A minibinder for molybdenum cofactor guanylyltransferase

The surface covered by this 68-residue minibinder was a long, proline-rich loop and the helices beside it on molybdenum cofactor guanylyltransferase from Burkholderiales. All structures and effects described here were predicted by computation and judged at the binding interface, and none was measured.

Target sequence: MTASSRQQVTGCLLAGGEGRRMGGRDKGLVPYQGRPLAAWVLDRLVAQTGTQFAVANRNLPDYANLLQQAHATPPSGVPAVLPDAPDLPVASGPLAGIVTALRHTATPWLMVTPCDTPHLPDDLVERLLAEAERCGAEAVVPSTIDPDGHQRRHWVCVLLRQRVSARLAAMFAQDERKLRVCIQALNWTSVSFADANGFDNINSLETLNGRN

Starting binder: MSSRSDLSPEEKKRYLEENPDVREEFSEIFAKIAANGGLFSGLSEDDLEFLRENEPYYYYFYYYYWRQ

Structure prediction before any mutation:
């Protein structure tokens, strides 16, 4: 991936959208191999995008520290960490954070990642962007084949053309909350990746650790 | 006192309008953030504690008072 191509893309880490007051974990801050899960994700974003920031609704100073440690470069005029925009409807799920992120994206593309996928491929953004340019897609989603032969699409790990911002916001304002449905209403496609483990999240990783 | 998730946008607006000392502290903090390219590296421990205590007002201040 060229330095010029990387500068076309803003990377956004979505810290968990869990608004539970009852002590739900902040998944990005869970330790994994000596570092918070989000630290691993941020390293991948910094390596593959030109600017980076995070959307987090709690623990803002903690996430800001992780972006600093990863040597992130926030977009001009944008703080390293922002919560969901306050004028958006209150809802669970990633869509409010993605709409917020698109509002603060000055590059043609936004790469969205979950905070708890520490093994993202080193060629993730390069391959998604190449496919978007090849076929003219506005949204590109990575896919993998799991051991039982089923295709899995990783919807929260999506490359979005910035100009879809108004359409996603409109669907969200009309009560659509499922990110998959919103992406499928766009000119979208997917790219197959060979290593299914590259998209393992905290639930998958904890299941493997808990087998003892 | 009230939960962050319970505050309406109008309640956030009113609080910031009625508390100029909070607005001034946010302004100083965002000036430090901007001076460091969006990073929080210039913030003191007192600044970080202020942000923790005032998280519900952060985006509203940023968007309506700072960014304009």
């Amino acid at each position: 991936m060229t330095a010029s191509s990387r500068q076309q893309v803003t990377g956004c880490l979505l810290a968990g959208g869990e608004g539970r007051r009852m002590g739900g974990r902040d998944k990005g801050l869970v330790p994994y191999q000596g570092r918070p899960l989000a630290a691993w994700v941020l390293d991948r974003l910094v390596a593959q995008t030109g600017t980076q920031f995070a959307v987090a609704n709690r623990n803002l100073p903690d996430y800001a520290n992780l972006l600093q440690q990863a040597h992130a470069t926030p977009p001009s005029g944008v703080p390293a960490v922002l919560p969901d925009a306050p004028d958006l409807p209150v809802a669970s799920g990633p869509l409010a954070g993605i709409v917020t992120a698109l509002r603060h994206t000055a590059t043609p593309w936004l790469m969205v990642t979950p905070c708890d996928t520490p093994h993202l491929p080193d060629d993730l953004v390069e391959r998604l962007l190449a496919e978007a340019e090849r076929c003219g897609a506005e949204a590109v989603v990575p896919s993998t084949i799991d051991p039982d032969g089923h295709q899995r699409r990783h919807w929260v790990c999506v490359l979005l053309r910035q100009r879809v911002s108004a359409r996603l916001a409109a669907m969200f304002a009309q009560d659509e909350r499922k990110l998959r449905v919103c992406i499928q209403a766009l000119n979208w496609t997917s790219v197959s990746f060979a290593d299914a483990n590259g998209f393992d999240n905290i639930n998958s990783l904890e299941t493997l650790n808990g087998r003892n | 006192m009230s939960s962050r998730s319970d505050l309406s946008p109008e309640e956030k607006k009113r609080y910031l309008e009625e508390n100029p000392d909070v607005r001034e502290e946010f302004s100083e903090i965002f000036a430090k953030i901007a001076a460091n390219g969006g990073l929080f590296s210039g913030l003191s421990e007192d600044d970080l504690e202020f942000l923790r205590e005032n998280e519900p007002y952060y985006y509203y201040f940023y968007y309506y008072y700072w960014r304009q």

At the start, the binder's third helix laid Tyr58, Tyr59 and Tyr62 along the target's loop, around Leu82. Its second helix met target Pro79, and the loop between those two helices reached target Ala64, Pro74 and Ala80. Each variant was built on, and compared with, the best design so far, called the template.

E55D/Y60M was predicted to be very damaging, and no reliable bound structure emerged. Binder Glu55 had hydrogen-bonded to the backbone of target Asn59 and Leu60, while Tyr60 only grazed target Pro86. Aspartate, one carbon shorter, may have fallen short of that backbone, although the methionine could also have been responsible.

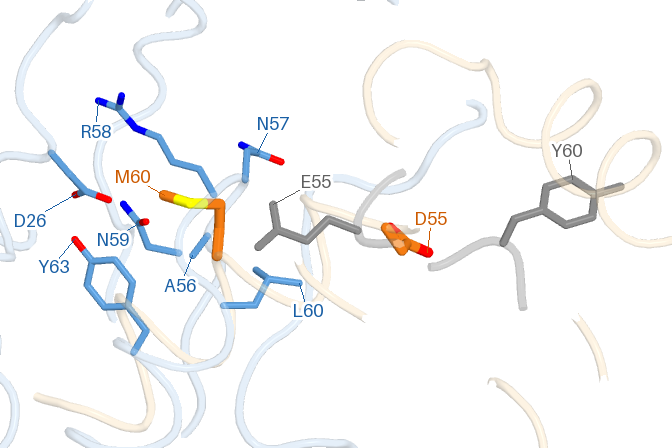
E55D/Y60M laid onto the template's pose near target Asn59 and Leu60, with old side chains gray, new ones orange and target residues blue. Here and below, any dashes link polar atoms that lie close in one sampled model; the text counts only contacts that most of the models share.

With S3A/E55Q, predicted affinity rose, and this variant became the template. Binder Gln55 still rested on target Leu60 but hydrogen-bonded to the backbone of Asn57 instead. Glutamine has the reach of glutamate and can donate a hydrogen bond, which may explain the new partner. Binder position 3 had no lasting contact before or after, though its share of the gain was not tested separately.

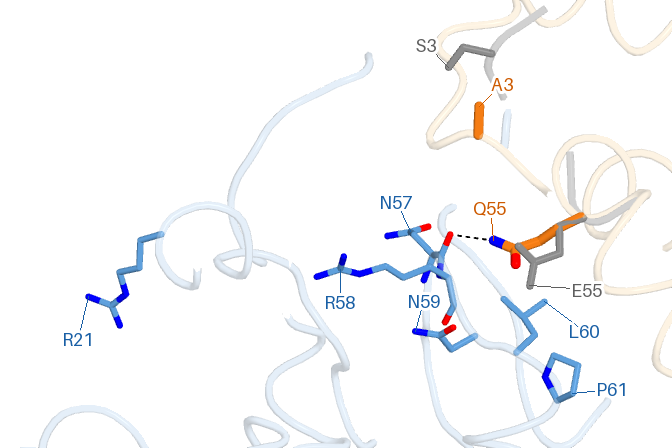
S3A/E55Q, with target Asn57, Asn59 and Leu60.

D6S/L39R was expected to hurt binding badly. Binder Arg39 kept the leucine's contact with target Pro74 and added a hydrogen bond to the backbone of Ala72, while position 6 stayed clear of the target. These contacts did not account for the loss, and they showed that an extra hydrogen bond need not mean a better design.

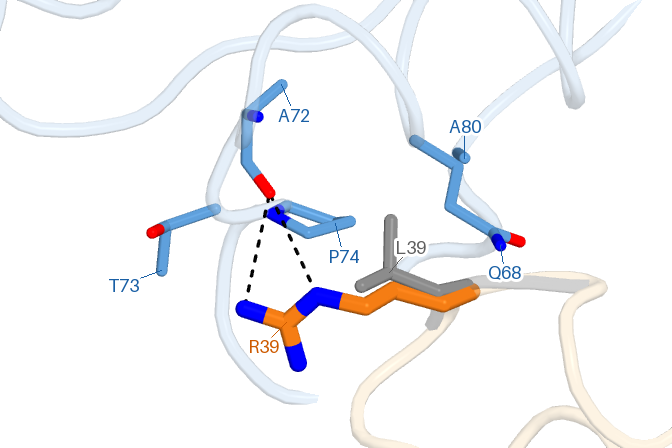
L39R beside target Ala72 and Pro74.

A large predicted loss followed D6W/Y59F/Y62R, which could not be placed reliably on the target. Binder Tyr59 had hydrogen-bonded to target His104, and Tyr62 had covered Pro79, Leu82 and His104 while bonding to the backbone of Gly77. Trading that ring for a flexible, charged arginine plausibly spoiled the fit, but it came with two other changes.

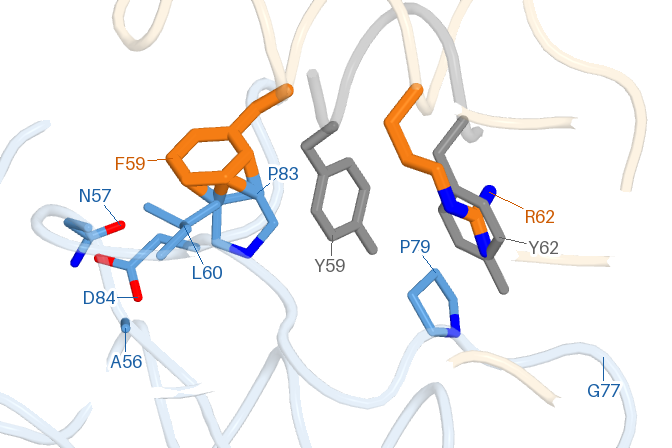
Y59F/Y62R, with target Gly77, Pro79 and Pro83.

L39F/F40L was predicted to diminish binding sharply. Binder Phe39 spread beyond target Pro74 to Leu67, Gln68, Ala72 and Ala80, but Leu40 lost the old ring's contact with Ala64. The binder shifted, gaining a hydrogen bond to target Gln68 and packing at Pro86, while Phe30 and Ile33 left target Pro79 and Arg52 left target Pro61. Moving the ring one position along apparently cost more than it brought.

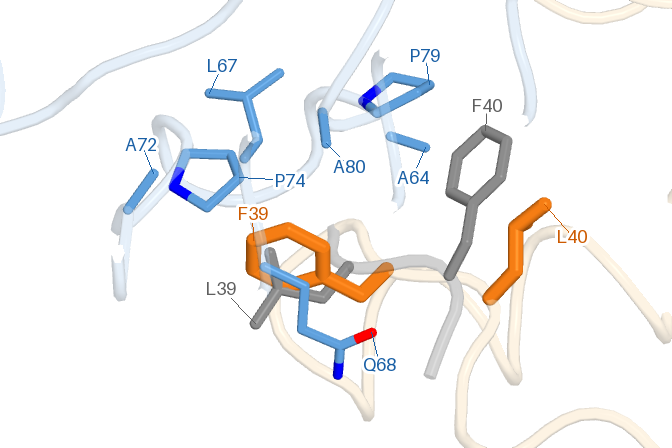
L39F/F40L, with target Ala64, Gln68, Pro74 and Ala80.

For S41N/Y64W, predicted affinity fell steeply and the binding arrangement became uncertain. Binder Ser41 had only brushed target Gln68, as had Tyr64 at target Pro86 and Asp87. Both replacements were bulkier, but such light contacts gave no clear reason for the result.

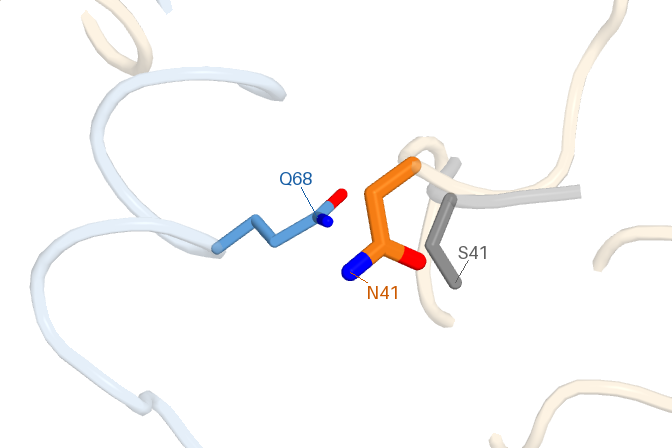
S41N laid onto the template's pose, next to target Gln68.

G37F/Y60W also brought a large predicted loss. Binder position 37 still skimmed target Pro74, and Trp60 lay on target Pro86 as the tyrosine had, so the contacts offered no explanation. Glycine permits backbone angles that other residues resist, and losing it may have strained the binder's loop.

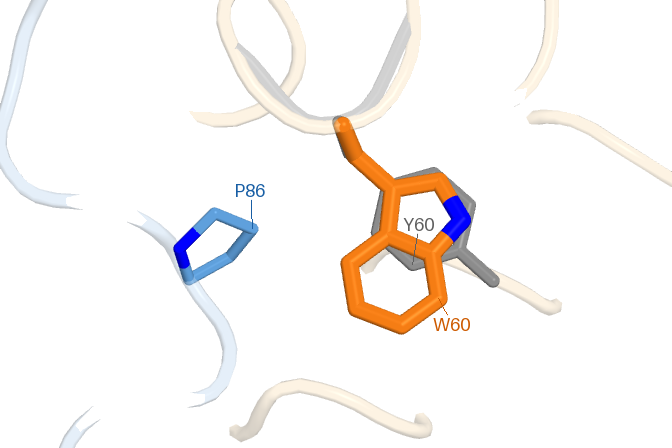
Y60W against target Pro86.

L39K/R52M/Q55L was predicted to be tolerated, with no real gain, so the template stayed. Binder Lys39 left target Pro74, Met52 kept the contact with Pro61, and Leu55 stayed on Leu60 without the glutamine's hydrogen bond. Elsewhere, new hydrogen bonds to target Ala91 and Arg103 may have offset the losses. Nonpolar packing seemed to do much of the work at binder positions 52 and 55. The tolerated lysine also argued against positive charge alone explaining the earlier result with Arg39.

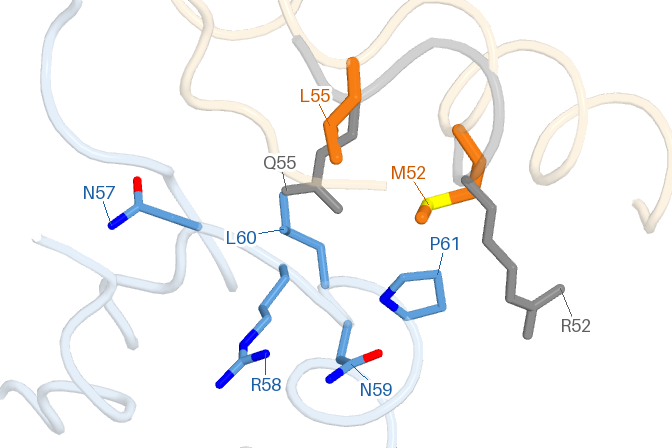
R52M/Q55L beside target Leu60 and Pro61.

Y58Q was predicted to be severely damaging on its own, leaving no dependable model of the complex. Binder Tyr58 had nestled against target Leu60, Leu82 and Pro83 and hydrogen-bonded to the backbone of Val81. Glutamine can form hydrogen bonds too, but it probably lacked both the reach and the broad ring needed in this nonpolar site.

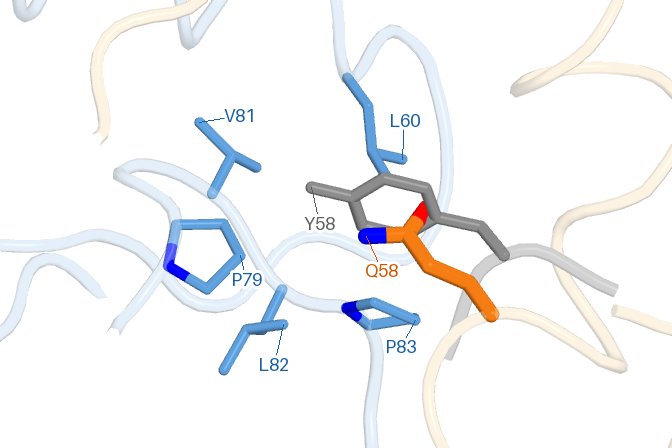
Y58Q among target Leu60, Val81, Leu82 and Pro83.

Y59F/R67L was expected to hurt considerably. Binder Phe59 stayed on target Pro83, Ala85 and Pro86 but lost Leu82, Asp84, Thr100 and the hydrogen bond to His104. Its neighbor Tyr58 also came off target Leu82, and Leu67 gave up the arginine's faint contact with target His104. A large ring without its polar anchor may have sat poorly here, though the change at position 67 could have contributed.

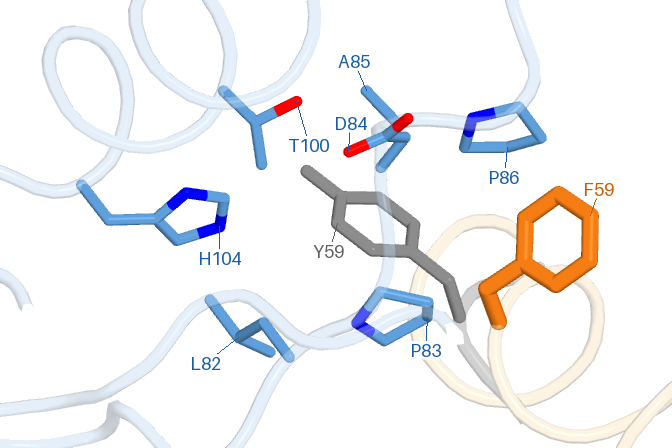
Y59F, with target Leu82, Pro83, Pro86 and His104.

Predicted affinity dropped a long way with P9E/F40I, and the binder had no trustworthy placement. Binder Pro9 had been only marginally in touch with target Pro86, whereas Phe40 had rested on target Ala64. As with leucine earlier, a smaller aliphatic side chain may have failed to fill the space of the ring.

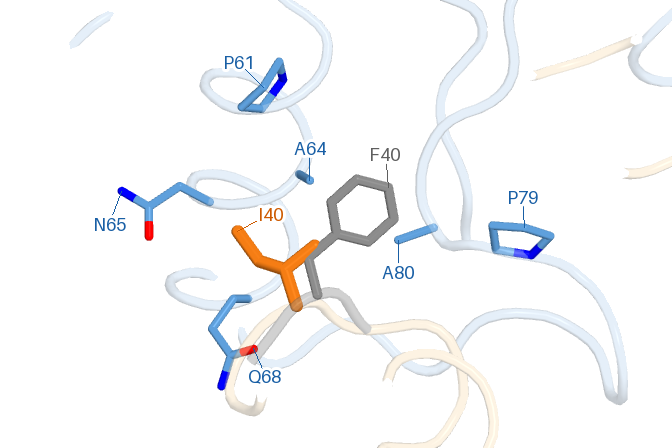
F40I near target Pro61 and Ala64.

F40E/Y60F/R67L was likewise predicted to be highly damaging and gave no credible complex. It put a charge where binder Phe40 had met the methyl group of target Ala64, removed the hydroxyl of Tyr60 beside target Pro86, and again replaced Arg67 near target His104. The glutamate looked the poorest chemical match, but it was not tested alone.

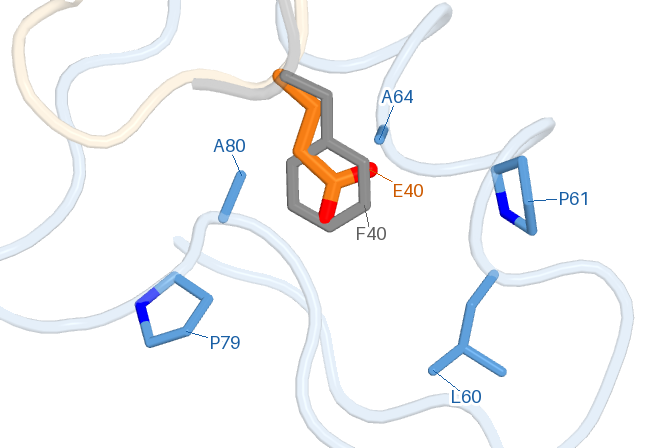
F40E, with target Leu60, Pro61 and Ala64.

A34M was predicted to boost binding and was carried forward. Alanine at this position in the binder's second helix had made no lasting contact, whereas methionine reached target Gly77, Val78 and Pro79. Its long, flexible, nonpolar side chain probably covered a stretch of loop that had been left open. Binder Tyr59 also gained a hydrogen bond to target Arg103, and Tyr63 settled against target Arg103 and His104.

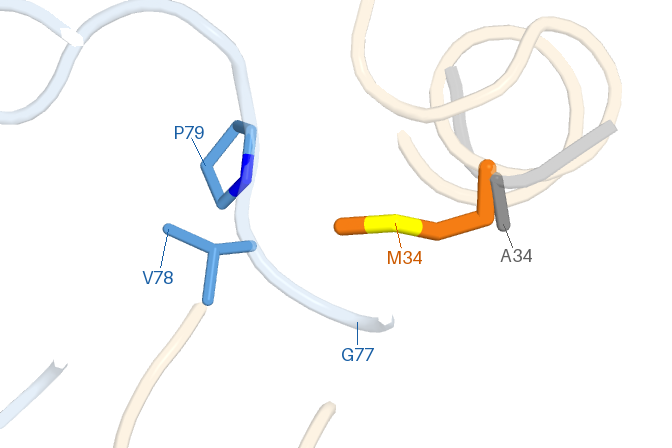
A34M against target Gly77, Val78 and Pro79.

Q55E/Y59A gave a predicted gain and became the next template. The restored binder Glu55 bonded again to the backbone of target Asn59 and Leu60 and lay against Arg58. Ala59 kept only target Pro83, giving up the tyrosine's wider packing and its bonds to Arg103 and His104. Binder Tyr62 switched its hydrogen bond from target Gly77 to His104, and Arg52 formed a salt bridge with target Asp62. Tyr59 was therefore dispensable in this setting. Alanine may have let its neighbors resettle in a way phenylalanine had not, and the better residue at position 55 seemed to depend on context.

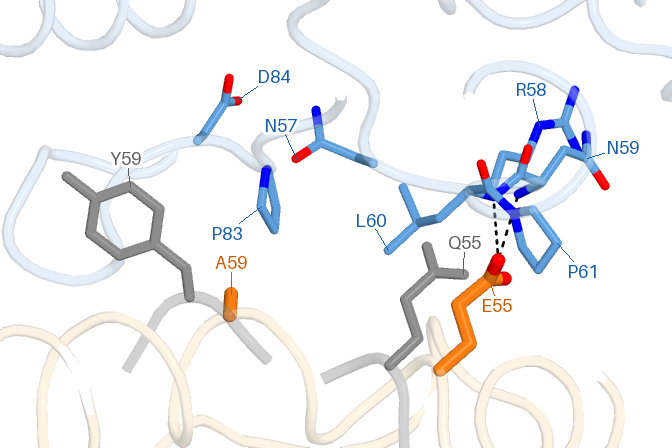
Q55E/Y59A, with target Arg58, Asn59, Leu60 and Pro83.

R4Y/L51D was predicted to diminish binding greatly. Binder position 4 had no stable contact either way, and Asp51 lost the leucine's slight touch on target Pro61. Although binder Phe40 picked up that proline, Tyr58 lost its hydrogen bond to target Val81 and Tyr62 its bond to target His104. Aspartate is charged and a poor helix former, so it may have unsettled the helix carrying both tyrosines.

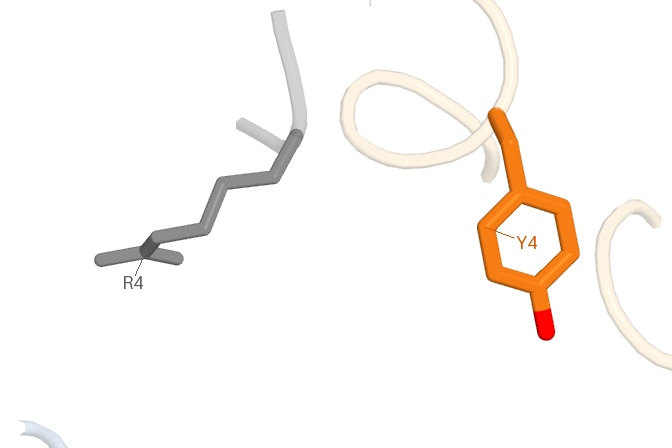
R4Y, with the old binder laid onto the new pose and no target residue near enough to draw.

P9L/P56D/Y63E was predicted to be advantageous, and all three changes entered the template. Binder Leu9 reached target Pro86 and Asp87, and Asp56 formed a salt bridge with target Arg20, where neither proline had held a contact. Glu63 gave up the tyrosine's bond to the backbone of target Pro83 and some packing, but stayed on Pro86 and took over from binder Tyr62 in bonding to target His104. Binder Phe30 and Tyr58 regained target Pro79 and Leu82, respectively, while the salt bridge to target Asp62 disappeared. The acids suited their new partners chemically, but no single change could be credited.

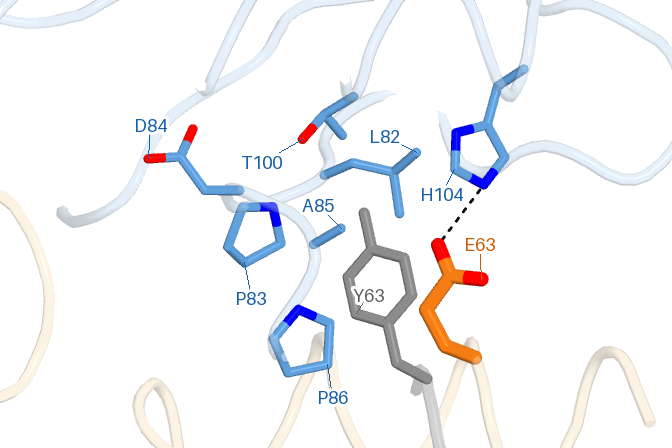
Y63E, with target Pro83, Pro86 and His104.

M1E/D6E left predicted affinity about level and was not kept. Binder Met1 had leaned on target Arg21, and Asp6 had formed a salt bridge with it. Neither glutamate held a contact, suggesting that these interactions of the binder's N-terminal tail added little.

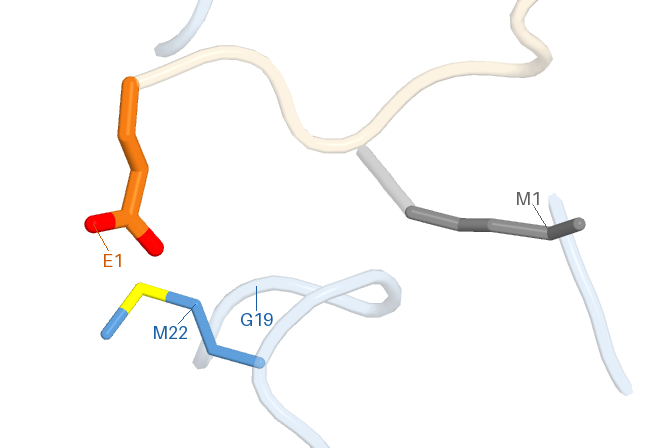
M1E, with the old binder laid onto the new pose, near target Gly19 and Met22.

The best design overall was the template made by P9L/P56D/Y63E. It differed from the start by S3A/P9L/A34M/P56D/Y59A/Y63E, with position 55 back at glutamate. Its interface was modelled with confidence, and it was predicted to bind far better than the starting binder.

Final binder: MSARSDLSLEEKKRYLEENPDVREEFSEIFAKIMANGGLFSGLSEDDLEFLRENEDYYAYFYEYYWRQ

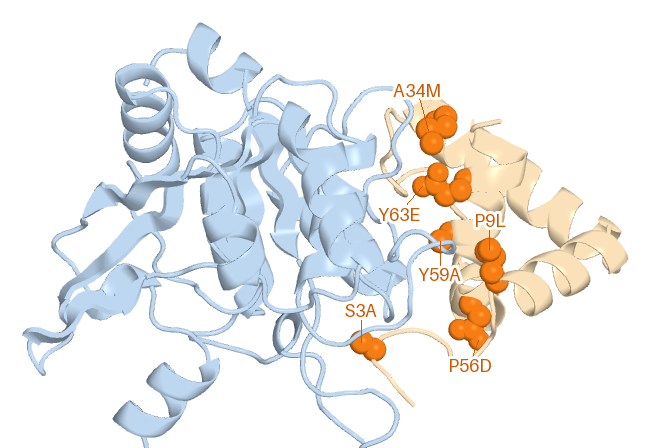
The whole final complex, with the target pale blue, the binder pale orange and side chains that differ from the start as orange spheres.

For this target, the predictions favored broad nonpolar cover of the proline-rich loop, secured by hydrogen bonds to its backbone. The clearest evidence came from single changes: binder position 58 called for tyrosine, set among target Leu60, Leu82 and Pro83 and bonded to Val81, and position 34 benefited from a long nonpolar side chain over target Gly77 to Pro79. Binder Phe30, Ile33 and Tyr62 completed the cover of target Pro79, Gly38 bonded to the backbone of target Ala80, and Phe40, Leu48 and Arg52 gathered around target Pro61.

On the evidence of combined changes, the predictions also favored an aromatic ring at binder position 40, glutamate or glutamine at 55, alanine at 59, leucine at 9, and acids at 56 and 63 facing target Arg20 and His104. They argued most directly against giving up the ring of binder Tyr58. Less certainly, they warned against replacing binder Phe40, Tyr60, Tyr62 or Gly37, putting aspartate at 51 or 55, and adding contacts at the edge that pull the binder away from target Pro61 and Pro79.